# Fitting a minibinder to a RelE/ParE family toxin

The surface covered on this bacterial type II toxin-antitoxin RelE/ParE family toxin combines an N-terminal strand with the two helices that follow it. The strand offers backbone hydrogen bonds, while the helices mix hydrophobic and charged side chains.

Target sequence: MTIALSPQARQDLRQLYQQIAQDDPEAADRVLARTVEVIGMLASGGVEGREVHLADGRQVRTWPVPPYRIYYRKTAEVFQVVRVYHQARRSIER

Starting 64-residue minibinder: QFVFSEEALLQLFDILARRGVKYIEIEPADGGRPVRIEIPPPDDDDEELKRRVMRAFVRALFAQ

Predicted structure:
């Protein structure tokens, strides 16, 4: 299994980490660790996030990592992280 | 500004390796070839390799 980070997902992760780390670097590390743990769980199969349509029309699945959500697509060989975005916002979902 | 300890990165790779993840690919914005980083197995005793992989990952994730 390969985890693929889209360019936007990479930017999302950097911004998320930066925003938290400014005030609490240890909390930023914990949120990143939890994000990776959730990605590993979803990549291994057994559970799947709910399907949603992004504002740009792409159909993806989503799973919470409060206060954020992972938006992803999965094939037999690749787990692609599409976005990592704030859970309460609707700006990237339809 | 980023704080990312070596111990934290090893834990992340271990979590992924135990879930059967073998590679992380970082896709470029211009549609070129992804940077592929191989995840060390959880019981690998080659510590120099693990550190090299960690440094490559940090560079690929935070470079730009």
């Amino acid at each position: 299994m390969t985890i693929a980070l889209s360019p936007q997902a990479r930017q999302d992760l950097r911004q998320l980490y930066q925003q938290i780390a400014q005030d609490d670097p240890e909390a930023a590390d914990r949120v990143l660790a939890r994000t990776v743990e959730v990605i590993g769980m979803l990549a291994s199969g057994g559970v799947e996030g709910r399907e949603v349509h992004l504002a740009d029309g792409r159909q993806v699945r989503t799973w919470p990592v409060p206060p954020y959500r992972i938006y992803y697509r999965k094939t037999a060989e690749v787990f692609q992280v599409v976005r990592v975005y704030h859970q309460a916002r609707r700006s990237i979902e339809r | 500004q980023f704080v990312f300890s070596e111990e934290a990165l090893l834990q992340l790779f271990d979590i992924l390796a135990r879930r059967g993840v073998k590679y992380i690919e970082i896709e470029p914005a211009d549609g070129g070839r992804p940077v592929r980083i191989e995840i060390p197995p959880p019981d690998d005793d080659d510590e120099e390799l693990k550190r090299r992989v960690m440094r490559a990952f940090v560079r690929a994730l935070f470079a730009q």

Binder residues 22 to 27 run alongside the target strand, and the binder's opening loop, first helix and C-terminal end meet the target helices. Each candidate adds mutations to the incumbent, the best design so far. All structures and changes in binding here are computed, not measured.

## R19->K/E27->S

In the prediction, R19->K/E27->S seems not to matter for binding. The lysine still meets target G40 but gives up arginine's reach to M41 and S44. The short serine loses glutamate's hydrogen bond to target Q80 while keeping the backbone bond to L5, which suggests that the Q80 link is dispensable.

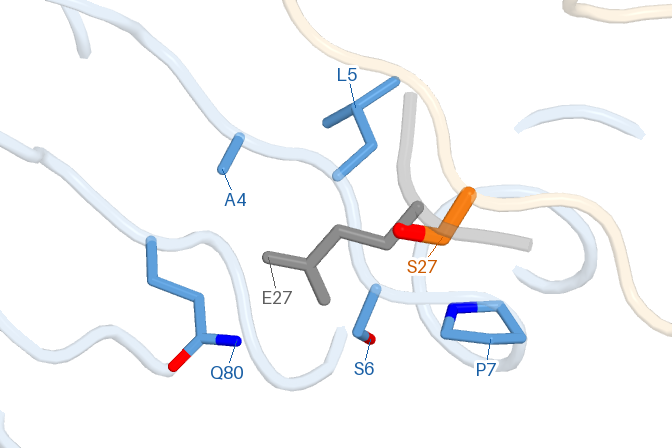
E27->S near target L5, S6, P7 and Q80, with the old side chain gray, the new one orange and target residues blue. These views use one predicted model apiece and draw its polar contacts as dashes; the text counts only contacts that most of the models share.

## F2->L/E27->D

The F2->L/E27->D candidate is predicted to bind less well than the incumbent. Phenylalanine rests against target Y17, whereas leucine only grazes it. Aspartate makes the same contacts that serine did at position 27, so the lost ring is a plausible culprit, though the two mutations are not separated.

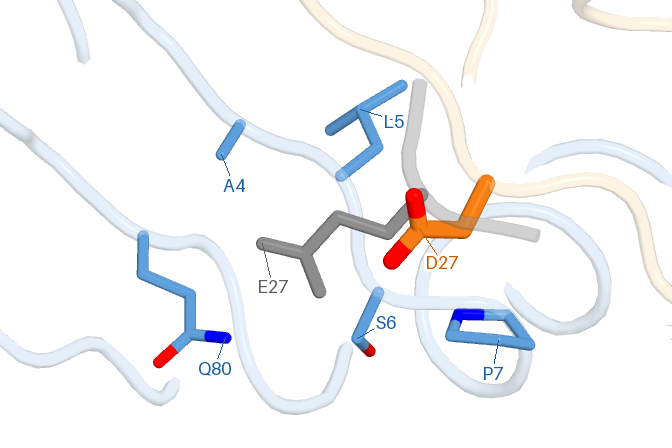
E27->D beside target L5, S6, P7 and Q80.

## F4->M/L61->M

With F4->M/L61->M, the computed outcome is an improvement, and both mutations are carried forward. Binder M4 keeps the ring's contacts with target Y17 and L32. In the second helix, where leucine hardly reached the target, M61 lies against target R10 and its backbone hydrogen-bonds to R10 and R14. Methionine's flexible reach may suit this spot.

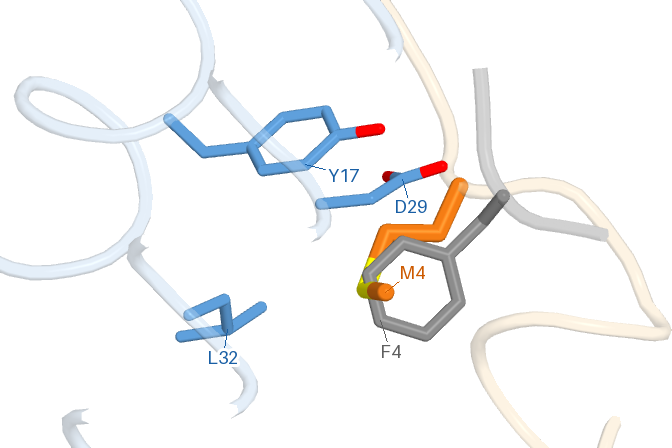
F4->M among target Y17, D29 and L32.

## I15->F/E27->R

The I15->F/E27->R candidate is expected to be about as good a binder as the incumbent, which stays. In the first helix, the bulkier F15 touches target E37 but loses V36. Binder R27 retains only the backbone bond to target L5. A new backbone bond between binder G20 and target M1 may help offset these losses.

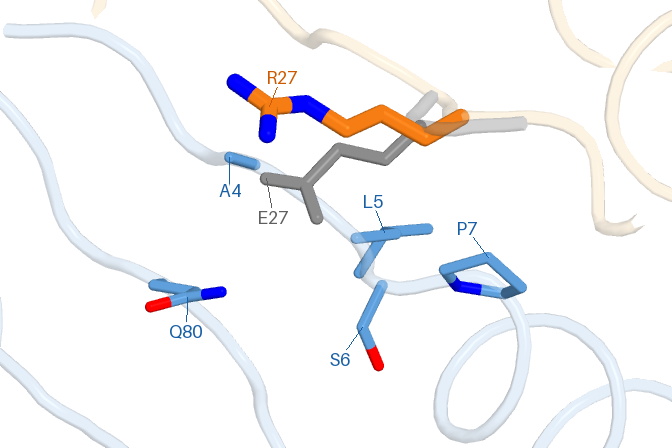
E27->R alongside target L5, S6 and Q80.

## R19->D/I24->A/F62->I

Modelling R19->D/I24->A/F62->I suggests far poorer binding. No reliable bound arrangement emerges, so only the old contacts offer clues. The mutations reverse a charge beside target G40 and M41, remove a ring from target R14, and shrink a strand residue that has little target contact but may support the binder's fold.

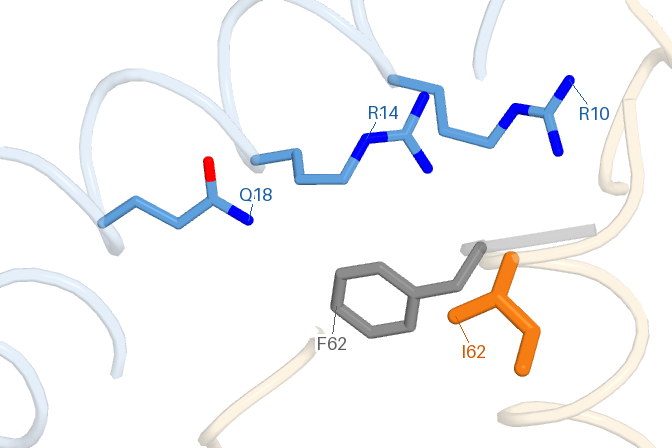
F62->I with target R10, R14 and Q18.

## S5->R/E25->D/A63->G

Predicted binding improves with S5->R/E25->D/A63->G, making this the incumbent. Serine only brushed target D29, but the long, positive arginine forms a salt bridge with it. Binder D25 preserves the strand pairing, the G63 backbone bonds to target R10, and binder F62 gains contact with target Y17. The salt bridge is an appealing explanation, but it is not tested alone.

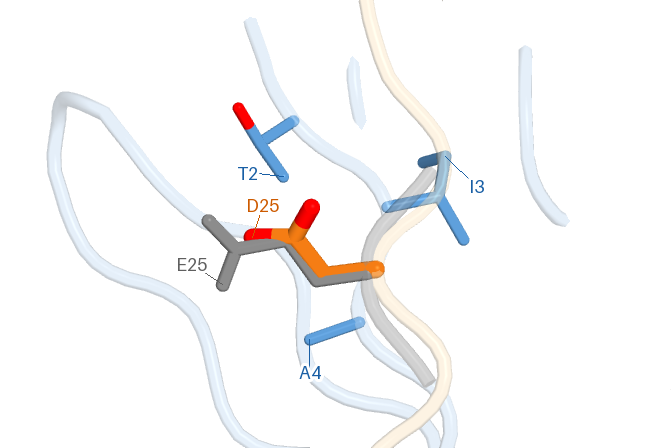
E25->D next to target T2, I3 and A4.

## I15->A/V21->S

I15->A/V21->S seems to hurt modelled binding. Isoleucine spans target V36 and E37, while alanine scarcely reaches V36. Serine still meets target I3, but puts a polar hydroxyl where valine offered a hydrophobic partner. Either loss of nonpolar surface could be responsible.

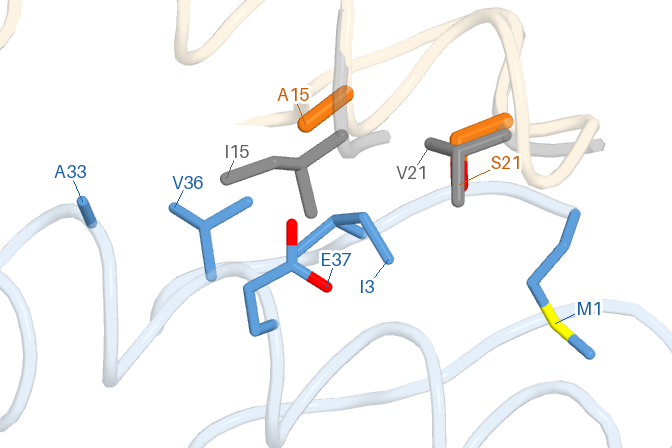
V21->S and I15->A with target I3, V36 and E37.

## Q1->F/A8->I/I26->F

The Q1->F/A8->I/I26->F candidate is predicted to bind about as well as the incumbent and is not kept. Binder F26 settles against target L5 and R10, which isoleucine only skimmed. However, binder I8 loosens alanine's contact with target D29, M61 loses target L5, and position 1 stays peripheral. Gains and losses may cancel.

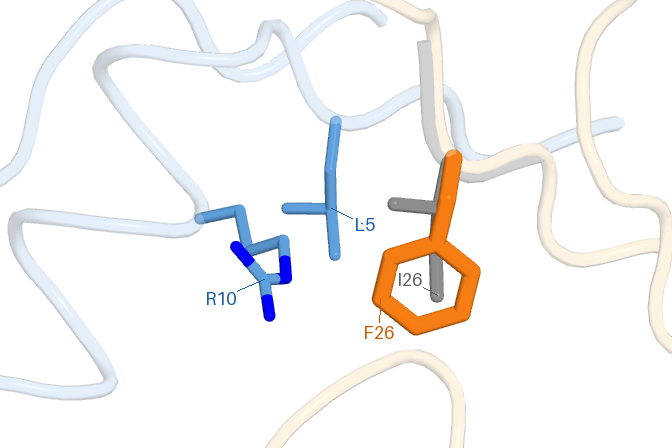
I26->F beside target L5 and R10.

## E27->L/R36->D/M61->A

The mutations E27->L/R36->D/M61->A bring a decline in computed binding. Alanine keeps the backbone bond to target R10 but cannot replace methionine's side-chain contacts with target L5, R10 and L13, a likely cost. Binder L27 maintains strand pairing without the bond to target Q80, and position 36 loses its faint contact with target T2.

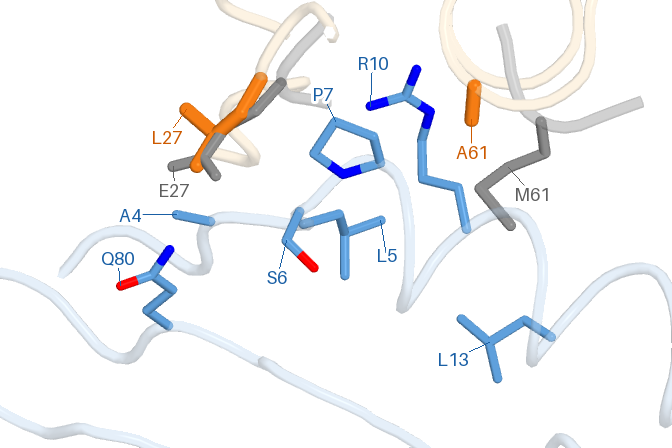
E27->L and M61->A with target L5, R10, L13 and Q80.

## F2->L/V21->F/I24->P

F2->L/V21->F/I24->P is expected to make a far worse binder than the incumbent. Previously, binder F2 met target A21 and P25, and binder V21 met target I3. The candidate cannot be placed with confidence, so its contacts are unknown. Proline lacks a backbone NH and could distort the pairing strand, although the other mutations may contribute.

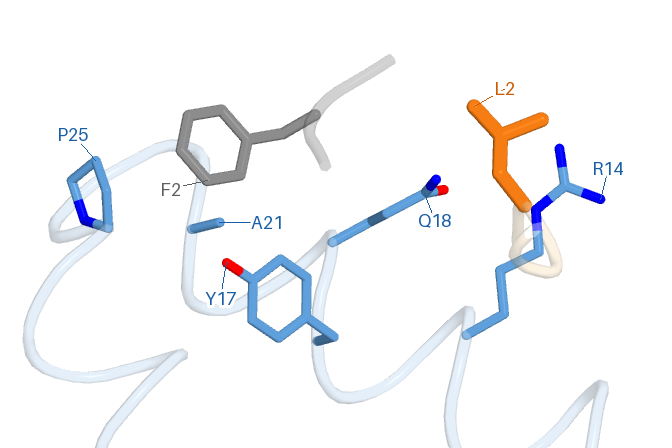
F2->L, with the candidate laid onto the incumbent's pose, near target Y17, A21 and P25.

## F2->H/D25->E/M61->L

The calculation for F2->H/D25->E/M61->L points to poorer binding. Histidine keeps target A21, loses P25 and adds a backbone bond to Q18, while position 25 keeps its contacts. Leucine at 61 drops the side-chain contacts with target L5, R10 and L13, just as alanine did, which strengthens the case for methionine.

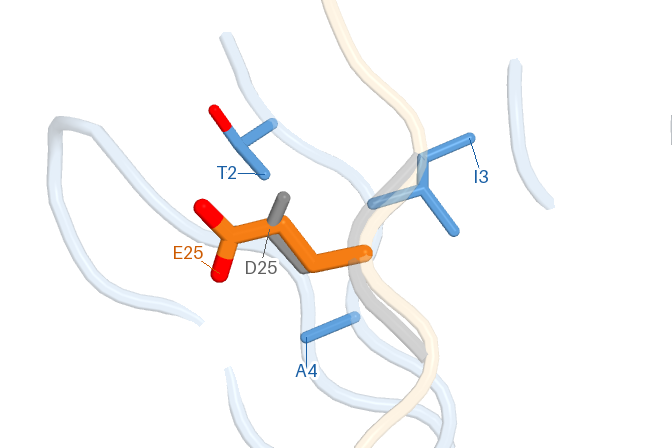
D25->E alongside target T2, I3 and A4.

## F2->P/R5->S/I15->S

Predicted binding holds steady with F2->P/R5->S/I15->S, and the incumbent stays. Proline still touches target A21, binder S5 replaces the salt bridge to target D29 with a hydrogen bond, and binder S15 largely withdraws from the interface. The contacts do not explain why this costs so little, but none of the replaced side chains appears essential.

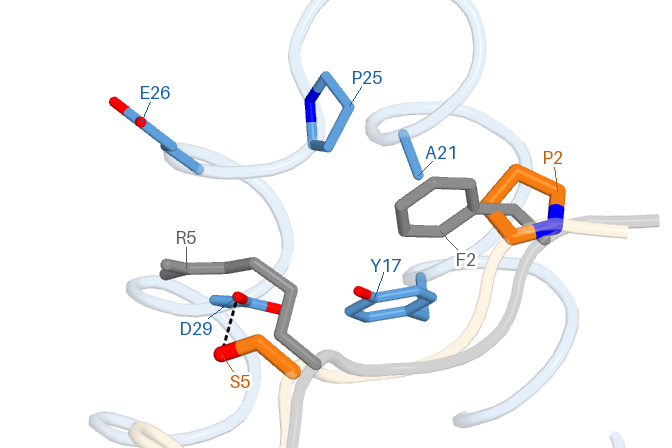
F2->P and R5->S near target A21, P25 and D29.

## L12->F/V21->L

L12->F/V21->L appears to weaken binding in the model. Leucine at 12 nestles among target L32, A33 and V36, whereas phenylalanine keeps only V36, perhaps because its rigid ring fits poorly. Binder L21 adds target M1 and A43 to the existing I3 contact, yet the pair still falls short.

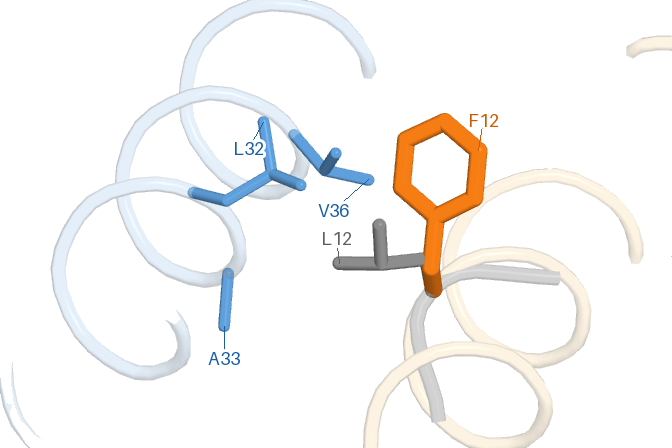
L12->F among target L32, A33 and V36.

## F2->L/P28->G

The F2->L/P28->G candidate is predicted to bind less well than the incumbent. Leucine holds on to target A21 but loses P25. Position 28 only skirts target P7 before and after, so any cost from glycine may come from a floppier binder loop.

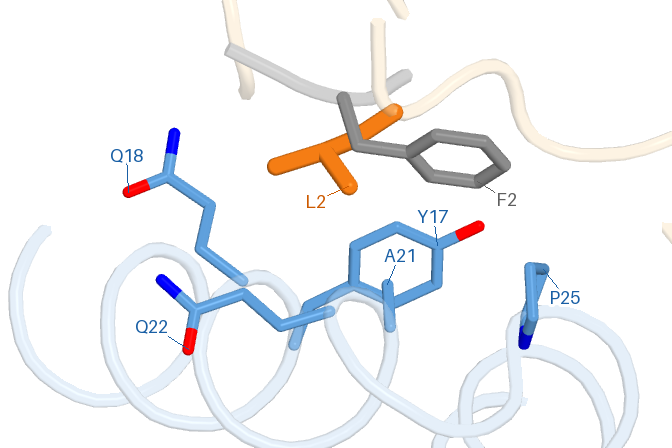
F2->L near target Y17, A21 and P25.

## K22->R/V53->A

K22->R/V53->A yields a computed improvement, and both mutations are kept. Arginine makes the same backbone bond to target M1 as lysine, and position 53 has no lasting target contact in either form. Binder I26 gains contact with target L5, possibly through internal repacking, but the mutated residues' own contacts do not explain the gain.

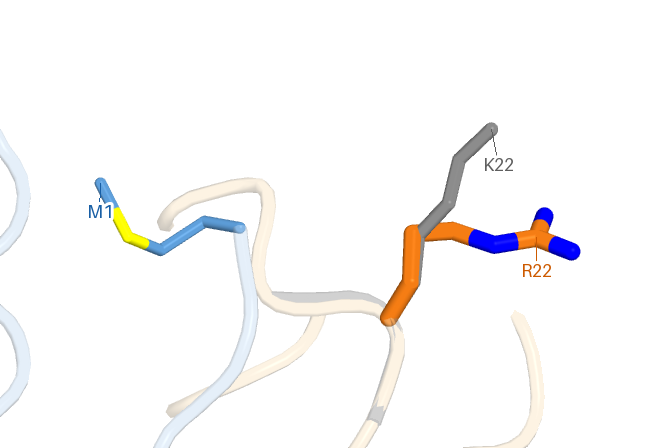
K22->R beside target M1.

## E27->H/A60->G

E27->H/A60->G is expected to bind about as well as the incumbent and is not adopted. Histidine retains the backbone bond to target L5 and touches P7, while losing the Q80 bond. Binder G60 and G63 gain backbone bonds to target R10, perhaps balanced by binder F2 leaving target Q18, A21 and Q22 for Y17.

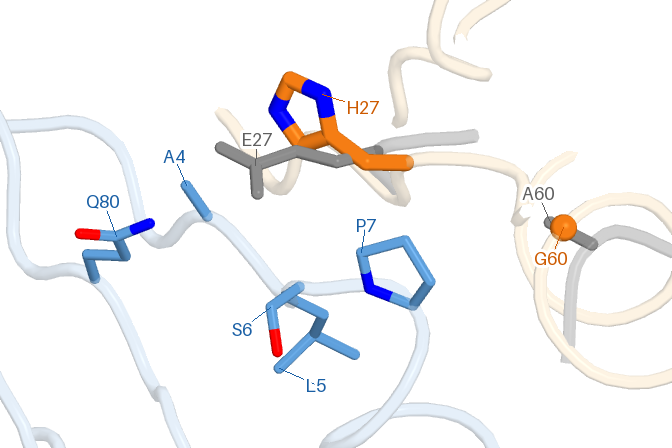
E27->H and A60->G with target L5, P7 and Q80.

## E27->H/G32->K

Modelling E27->H/G32->K suggests essentially unchanged binding, so the incumbent stands. Histidine lies along target L5, S6 and P7 with the backbone bond intact, again without the Q80 bond. Neither glycine nor lysine at 32 engages the target consistently, so the added charge apparently finds no partner there.

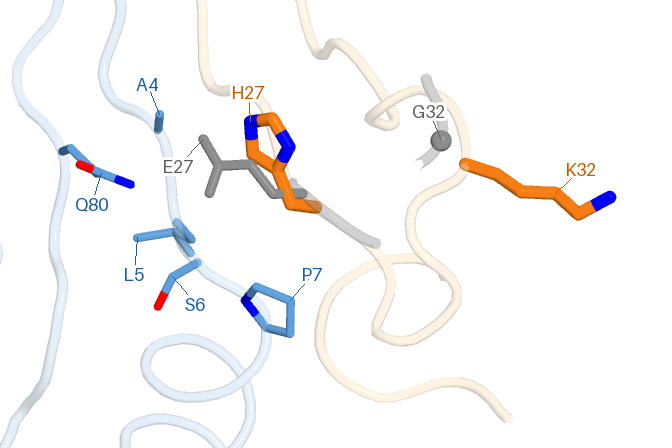
E27->H and G32->K with target L5, S6, P7 and Q80.

## The resulting design

The best design is the K22->R/V53->A candidate, which also carries F4->M/L61->M and S5->R/E25->D/A63->G. It is predicted to bind far better than the start, with a confidently modelled interface.

Final sequence: QFVMREEALLQLFDILARRGVRYIDIEPADGGRPVRIEIPPPDDDDEELKRRAMRAFVRAMFGQ

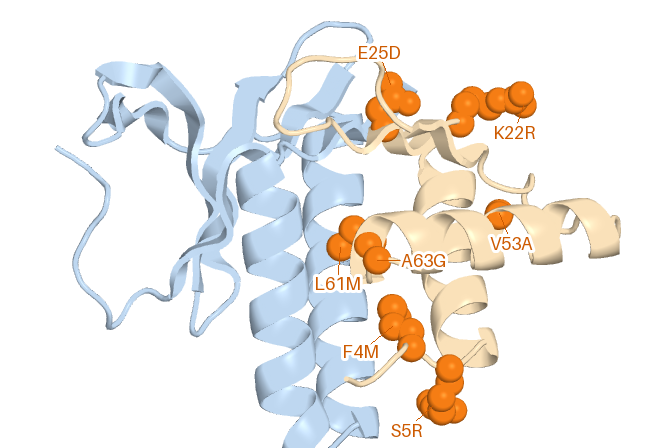
The whole final complex, with the target pale blue, the binder pale orange and side chains that differ from the start as orange spheres.

## What this target wants

The predictions favor a binder whose backbone at 22, 23, 25 and 27 pairs with target M1, I3 and L5. The side chain at 27 seems less important: serine, arginine and histidine appear in neutral candidates, though aspartate and leucine appear in poorer ones.

Around that strand, the models favor well-fitted hydrophobic side chains over sheer bulk. Methionine at 61, against target L5 and R10, has the most consistent support. The best design also sets binder M4 against target Y17 and L32, L12 against target L32 and V36, V21 against target I3, and F62 against target R14 and Y17. At position 5, arginine or a hydrogen-bonding serine can partner target D29.

The predictions discourage alanine or proline at binder position 24, shorter side chains at 61, a ring at 12, leucine at 2 and replacing V21. Each of these was tried alongside other mutations, so the individual warnings remain inferences.